# Design review: a helical minibinder for an ABC transporter domain-containing protein

The surface this binder covers on its target, an ABC transporter domain-containing protein, is built from helices, strands and loops. Aromatic side chains, methionine and leucines lie among polar and charged residues, so a partner meets both oily patches and groups that favor hydrogen bonds.

Target sequence: MKKILEVKQLNKKYAMDGNKTYHMLKNINLEIYEGEFISVMGPSGSGKSTLLYNISGMDQMSSGSVKVDSKEITCMKEEVLAKLRLSEMGFIFQQSNLLRNLNLFDNIVLPAYLAKVESRKIINKRALELMKKTGISQIATNNITEASGGELQRVSICRALINKPNIIFADEPTGALNLKATEEVMDILANINRMGTTILLVTHDVKVAAKTERVLFMVDGEIVSEIQMGKYRNDDLKVREEQLLKWLTVLGF

Starting binder, 67 residues in three helices: SEFKEIVKEAVDLALRTAEDTGKSKEELKTIANYHFQQAIIALGDDEEAKKVIREVRKEVLKEVDER

Structure prediction before any mutation:
């Protein structure tokens, strides 16, 4: 199995007032393999989002090393890292951060046009295929004000996929959605993962984590436990949720 | 310009959402920097517009520090 993400002795410290430092990530070691669907859970302040930001290069670690697809990103200059993020990684946030001066289709293709690797014809065809697969082709020319929150998150997923990234990082990707929209978006992500895309997401929601195959639990800047659940199938969600709840209870959460 | 306002509005909303879910001040800055960098890349060769967006980024990061 090919390692797509290698994290070694990752530390992140924040300067506080005066002489104080806060040690947000404490000597993290983590390996993620191609095709995995992984979630990170933990209480508020545990470092789960900070972990995602540091391993994706959105934030700079204090010490340690991170390799993404065998490329050491630890010492990359921001200009090189920004290009790597544009072409090799996809990002999904709780708030989609779409540009309201662009219609939905234009928001999706923008990262691929900026990458300047492929013709517009190839990019546009792929964007339409992604919109069809995520159930939003009918609103391609709508403005962002003419779409539901769930539809906007599907646009964000298409945007994250347009450059065919090796890995997708998602920070609370359904946190602003109602229950039905959450289920639909997570099923889309699960299908994307079954087709080969590696996904790492951060969530506080047991129902979301239950659709991932590997769940990490963070407390006070450390990964303290993990559970292997295997690939999600639509017919076993209740059993997976019960398994997760028992695991969290053993951890004292 | 209108693009400046569009970008700032989107970032401000993303930061409010992140703050409401318990993101730290440093995590808010990381989110803001990422989205401003994406906007700067989107401007291509328009160096004057990039300069404007960089100034908005400074303003927003200062506001986050003051929270």
């Amino acid at each position: 199995m090919k390692k797509i993400l290698e994290v070694k002795q990752l530390n992140k410290k924040y300067a506080m007032d005066g002489n104080k430092t806060y040690h947000m990530l404490k000597n993290i070691n983590l390996e993620i393999y191609e095709g995995e669907f992984i979630s990170v859970m933990g209480p508020s302040g545990s470092g789960k989002s900070t972990l995602l930001y540091n391993i994706s290069g959105m934030d700079q670690m204090s010490s340690g090393s991170v390799k993404v697809d065998s490329k050491e990103i630890t010492c990359m200059k921001e200009e090189v890292l920004a290009k790597l993020r544009l072409s090799e990684m996809g990002f999904i946030f709780q708030q989609s951060n779409l540009l309201r001066n662009l219609n939905l289709f234009d928001n999706i293709v923008l990262p691929a046009y900026l990458a300047k690797v492929e013709s517009r014809k190839i990019i546009n065809k792929r964007a339409l295929e992604l919109m069809k697969k995520t159930g939003i082709s009918q609103i391609a020319t709508n403005n962002i004000t003419e779409a539901s929150g769930g539809e906007l998150q599907r646009v964000s997923i298409c945007r994250a996929l347009i450059n065919k990234p090796n890995i997708i990082f998602a920070d609370e990707p359904t946190g602003a959605l109602n229950l039905k929209a959450t289920e639909e978006v997570m099923d889309i992500l699960a299908n994307i993962n079954r087709m080969g895309t590696t996904i790492l997401l951060v969530t506080h929601d047991v129902k979301v984590a239950a659709k991932t195959e590997r769940v990490l639990f963070m407390v006070d800047g450390e990964i303290v436990s993990e559970i292997q659940m295997g690939k999600y199938r639509n017919d076993d969600l209740k059993v997976r949720e019960e398994q997760l709840l028992k695991w969290l209870t053993v951890l004292g959460f | 310009s209108e693009f400046k306002e569009i970008v700032k509005e989107a970032v401000d909303l993303a930061l409010r959402t992140a703050e409401d879910t318990g993101k730290s001040k440093e995590e808010l800055k990381t989110i803001a920097n990422y989205h401003f960098q994406q906007a700067i890349i989107a401007l291509g060769d328009d160096e004057e517009a990039k300069k404007v967006i960089r100034e908005v980024r400074k303003e927003v990061l200062k506001e986050v520090d003051e929270r």

All structures and binding outcomes described here are computed, not measured. Each candidate is built from and compared with the working design, the best one so far, and its changes carry forward only where stated.

At the start, binder helix 1 lies along the target loop from Q94 to N101. Helix 2 crosses target Y53, M58, F91 and F93 and reaches L114.

## The polar edge near target S49 and D171

K23->R, in the loop between the binder's first two helices, ranks far lower. The lysine rests against target S49 and forms a salt bridge with D171. Arginine keeps the bridge but leaves S49, and binder I31 loses its contact with target Y53. The broader guanidinium group may fit this edge poorly despite having the same charge.

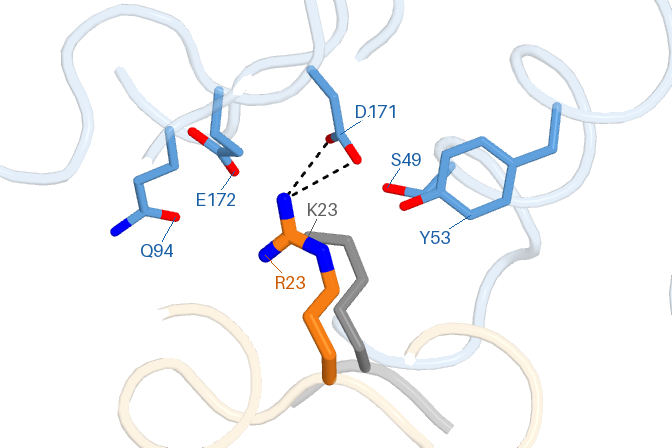
K23->R beside target S49, Y53 and D171, with the old side chain in gray, the new one in orange and target residues in blue. Throughout, dashed lines are the polar contacts of just the one model drawn; the text counts only contacts that most of the models share.

E27->R, early in helix 2, is predicted to impair binding severely. Glutamate hydrogen-bonds to target T50 and lies against Y53. Arginine instead makes a hydrogen bond to S49 and a salt bridge to D171, with the binder in a different pose. The new charge pair apparently does not compensate for the arrangement it displaces.

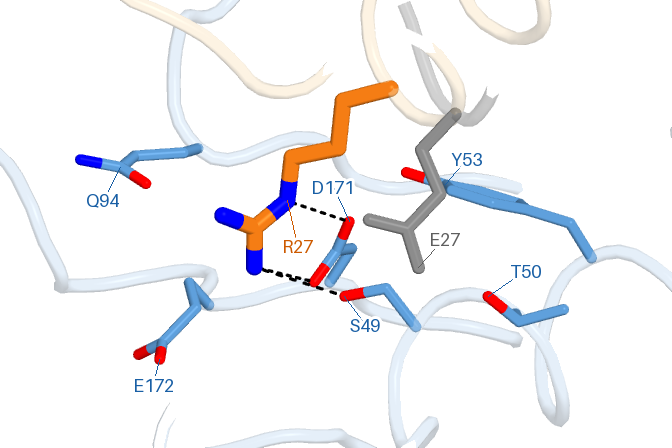
E27->R with target S49, T50, Y53 and D171.

## Helix 1 and the neighboring face of helix 2

The predicted effect of L13->G in helix 1 is negative. Leucine covers target Q95, which glycine hardly reaches, and new contacts from binder T21 and A42 do not make up the difference. Glycine also tends to destabilize helices, which may add to the cost.

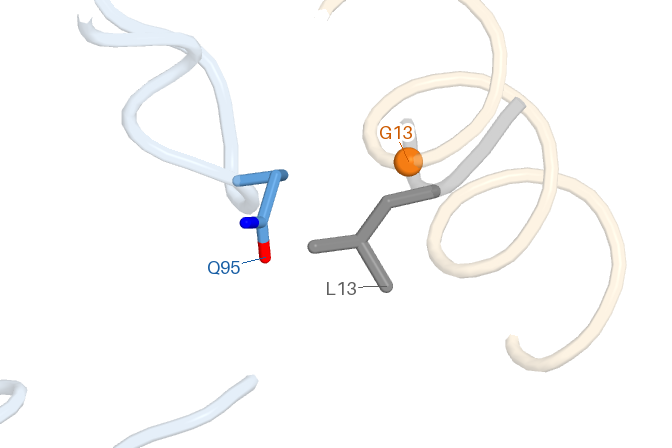
L13->G next to target Q95.

The candidate F3->I/Q37->I, which alters helices 1 and 2, ranks far lower. Binder F3 only grazes target L99 and N101, and Q37 is similarly marginal at E78, A82 and R85. With both replaced, the binder cannot be placed reliably. Such light contacts do not explain the result, and neither change can be singled out.

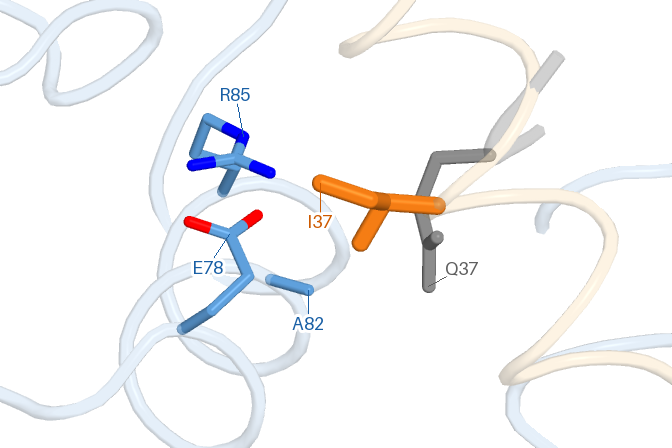
Q37->I with target E78, A82 and R85.

A10->Y in helix 1 is expected to enhance affinity greatly. Alanine scarcely reaches target N97 and L98, whereas tyrosine settles against L99, L110 and L114. A large ring probably suits this leucine cluster because it buries nonpolar surface that a methyl group leaves open.

The binder also shifts. Its F3 now meets target Y113 and L114, and its E2 pairs with R120. In exchange, binder I6 leaves N101, L13 leaves Q95, and E9 gives up its salt bridge to R100. This candidate becomes the working design.

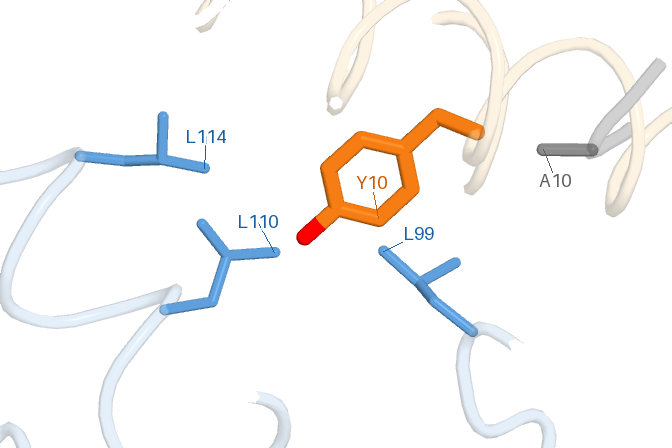
A10->Y with target L99, L110 and L114, the old binder overlaid on the new pose.

For I6->F/I31->N, the predicted effect is strongly negative. In helix 1, phenylalanine touches target L102 and L110 just as isoleucine does. In helix 2, I31 sits against target Y53 and F93, while asparagine only skims them. A polar amide facing aromatic rings is a plausible cause, though the added bulk at position 6 could also matter.

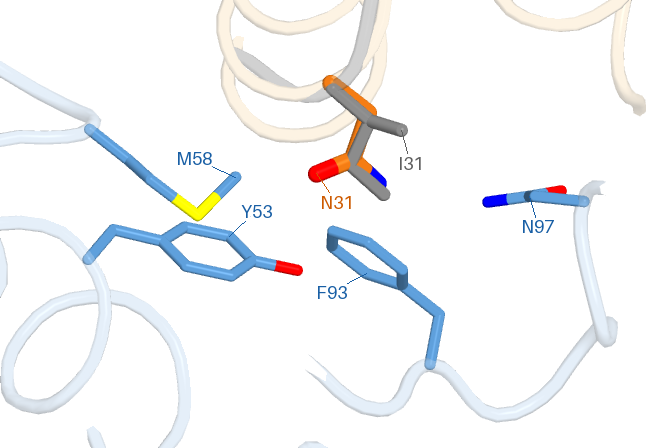
I31->N among target Y53, M58, F93 and N97.

G22->N, in the binder's connecting loop, ranks about the same. Neither residue makes lasting contact with the target, consistent with a position outside the interface. The working design keeps glycine.

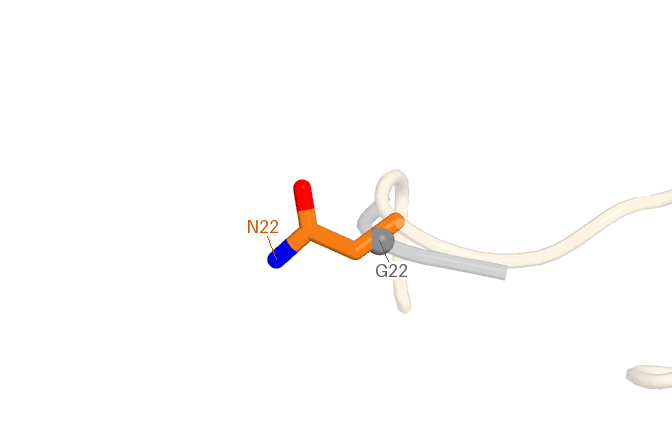
G22->N, with no target residue near enough to be drawn.

## The target loop from N97 to L102

L13->E/N33->D is expected to reduce affinity sharply. In the working design, binder L13 lies against target N97 and L99, while N33 in helix 2 just brushes M58 and E78. The candidate has no dependable pose. Glutamate would bring charge to a leucine contact, and aspartate could repel E78, so either change or both may be responsible.

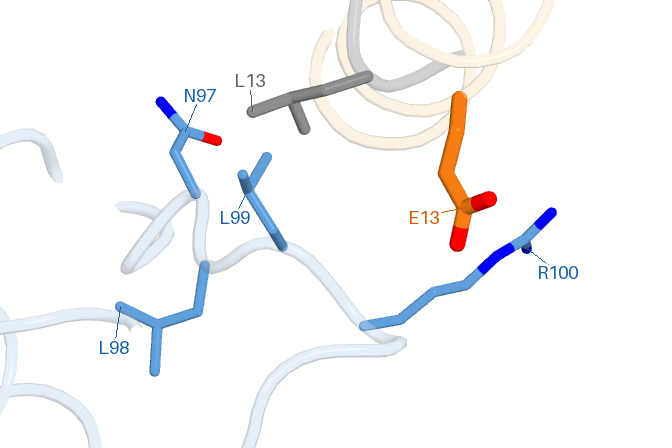
L13->E near target N97, L99 and R100, the variant overlaid on the earlier design's pose.

The helix 1 pair E9->M/L13->H ranks much lower. Binder E9 contacts target L99 and hydrogen-bonds to N101, but methionine holds on to neither. Histidine at 13 retains target N97 and loses L99. Binder R16 also parts from target R100, and I31 from Y53. The hold on this loop seems to loosen, although the share due to each change is unknown.

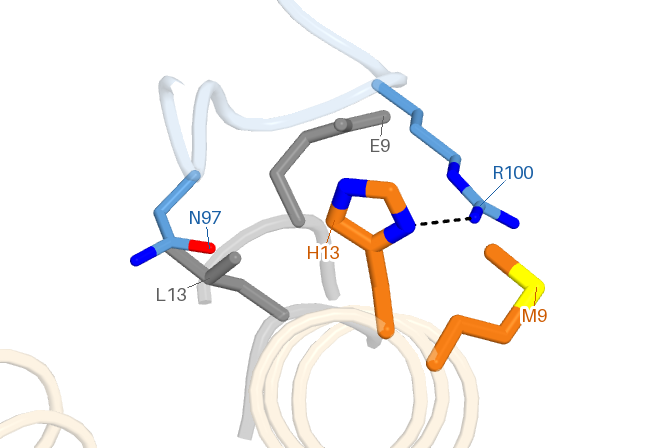
E9->M/L13->H with target N97 and R100, the old binder overlaid on the new pose.

## The aromatic patch and the leucine cluster

Y34->I, midway along helix 2, has a large negative predicted effect. Tyrosine spans target M58, F91 and F93, and with isoleucine no trustworthy placement emerges. Hydrophobicity alone appears insufficient here: a short, branched side chain lacks the reach and flat face that a ring offers to methionine and phenylalanine.

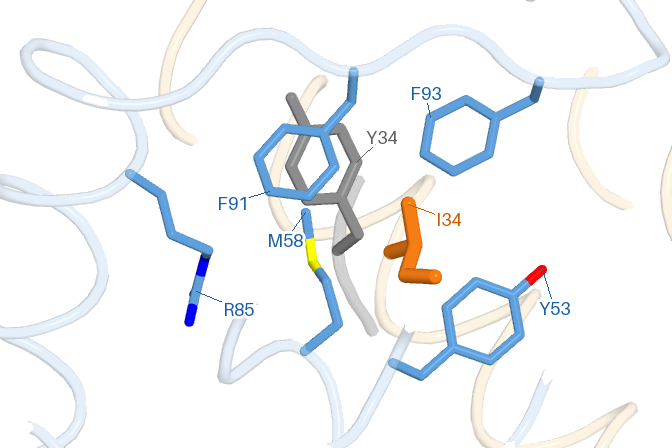
Y34->I with target Y53, M58, F91 and F93.

I6->L/Y10->I is predicted to impair binding greatly. Leucine at 6 preserves the contacts with target L102 and L110. Isoleucine at 10 keeps L99 but falls short of L110 and L114. The changes are not tested separately, but this loss agrees with the earlier evidence that tyrosine helps by spanning the cluster.

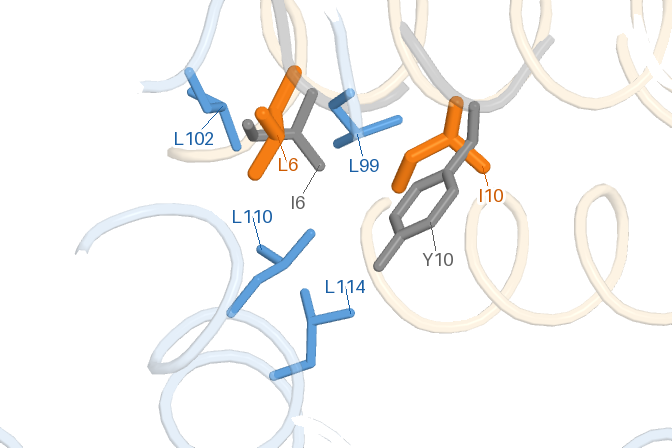
I6->L/Y10->I with target L99, L102, L110 and L114.

## Helix 2 along the target's helices

N33->V ranks lower. Asparagine has only a glancing contact with target M58 and E78, and valine has no consistent one. The contacts explain little here, though valine's poor fit to helical geometry may contribute.

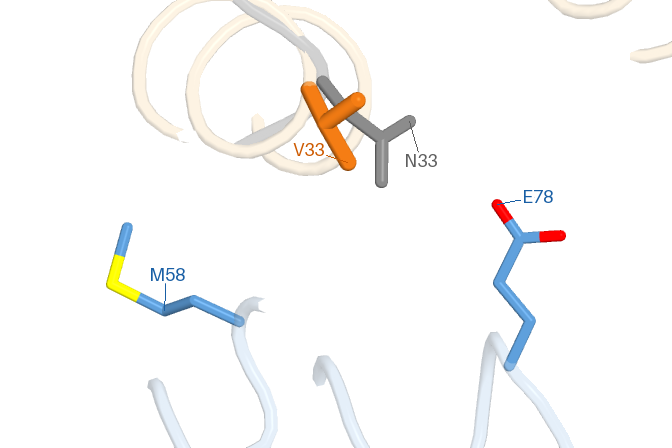
N33->V near target M58 and E78.

A42->Y, late in helix 2, is expected to reduce affinity. Alanine is almost out of reach of target L114, while tyrosine leans on L110 and L114 and hydrogen-bonds to the L110 backbone. However, binder Q37 loses target A82, and I41 trades L86 for L114. The ring may lever helix 2 away from its existing partners, so that added local contact comes at a net cost.

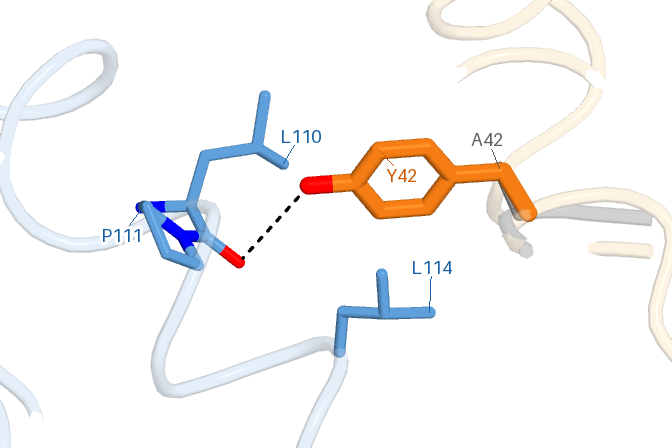
A42->Y with target L110, P111 and L114.

The predicted effect of Q37->E is neutral. Glutamine hydrogen-bonds to target E78 and touches A82. Glutamate keeps A82 but exchanges E78 for a salt bridge with R85. The two polar arrangements seem comparable, and glutamine stays in the working design.

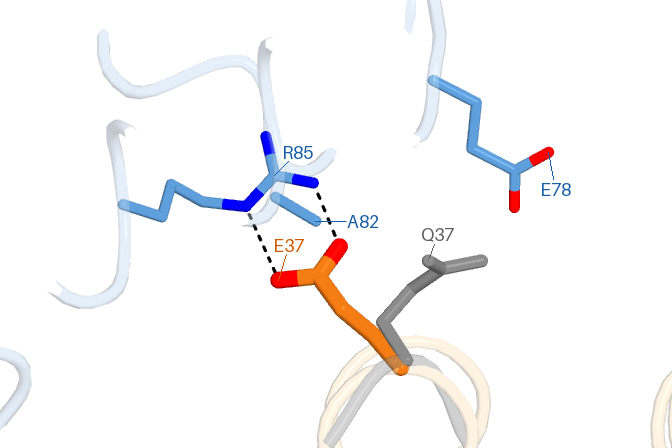
Q37->E with target E78, A82 and R85.

## The flanks and center of the interface

F3->W/E27->I is predicted to improve binding. Tryptophan retains phenylalanine's contacts with target Y113 and L114 and extends to K116. On the other flank, binder E27 in the current pose lies close to the like charge of target D171. Isoleucine removes that charge, keeps Y53 and adds S49. Binder T30 also gains target D59, and I41 gains L114.

Wider aromatic coverage and relief from repulsion are both reasonable explanations, and this candidate cannot separate them. Both changes enter the working design.

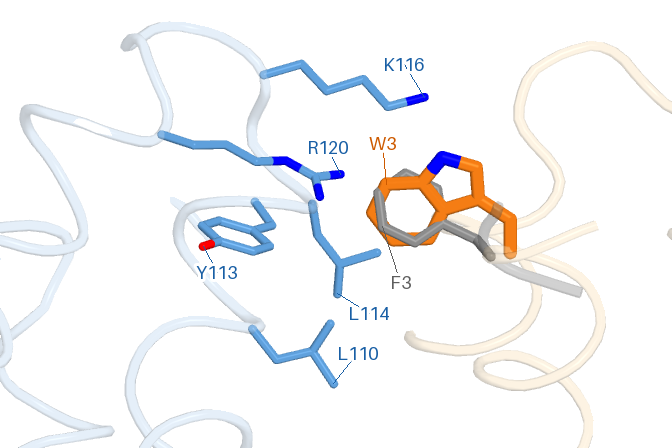
F3->W with target Y113, L114, K116 and R120.

I6->V/E26->H leaves expected affinity essentially unchanged. The smaller valine keeps target L110 but not L102, and histidine, near the start of helix 2, drops glutamate's contact with target Y14. Those contacts appear dispensable in this combination. Neither change is kept.

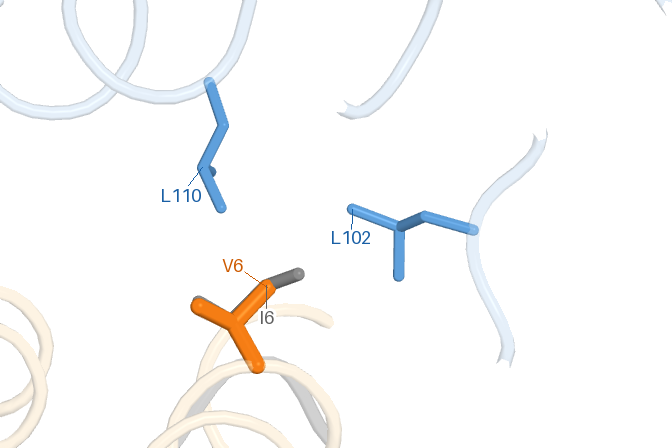
I6->V beside target L102 and L110.

H35->F/V52->R ranks about level with the working design. In helix 2, phenylalanine keeps histidine's contact with target N97 and adds F93. Position 52 in helix 3 has no persistent target partner as either residue. The extra aromatic contact brings no evident net gain, and the pair is not adopted.

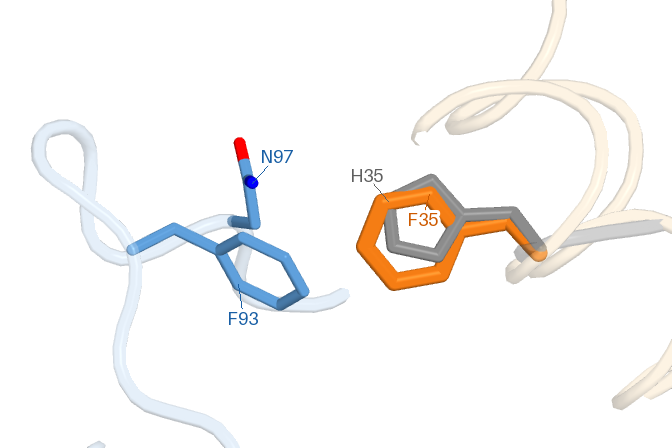
H35->F beside target F93 and N97.

## What this target wants from a binder

The best design overall carries F3->W/A10->Y/E27->I. It ranks far higher than the start, and its interface is predicted with confidence.

Final sequence: SEWKEIVKEYVDLALRTAEDTGKSKEILKTIANYHFQQAIIALGDDEEAKKVIREVRKEVLKEVDER

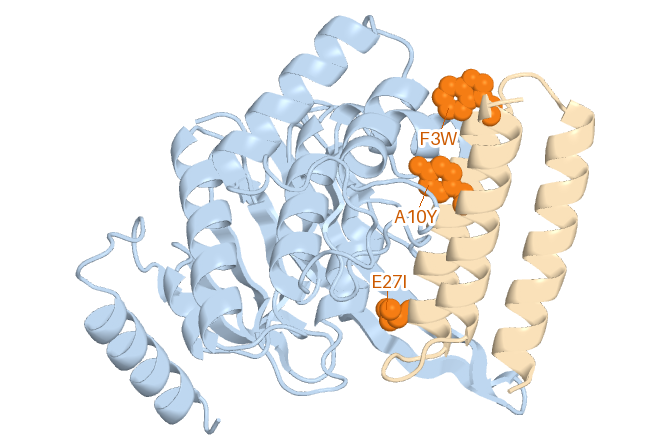
The whole final complex, with the target in pale blue, the binder in pale orange and side chains that differ from the start as orange spheres.

The predictions favor a binder anchored by aromatic rings on two nonpolar patches. Binder Y10, the only change shown to help on its own, covers target L99, L110 and L114. Binder Y34 covers target M58, F91 and F93. Around them, the favored design places W3 against target Y113, L13 against L99, and I27 and I31 against Y53. The evidence for W3, I27 and I31 comes only from paired changes.

Polar side chains line the rim. Binder E9 hydrogen-bonds to target N101, while E2 and D12 pair with target R120 and R100. From helix 3, K50 and R54 meet target E79, and R57 meets E78. These salt bridges are modelled but not tested individually. Binder position 37 accepts glutamine or glutamate, and positions 6, 22, 26, 35 and 52 each tolerate at least one alternative.

The predictions argue against shrinking the anchoring rings to isoleucine, removing the side chain at 13, or placing valine at 33 or tyrosine at 42. They also disfavor arginine at 23 or 27 in the starting pose and, less directly, polar replacements at 13 and 31. Added bulk or charge is best judged by its effect on the whole modelled interface, since a new contact can cost established ones.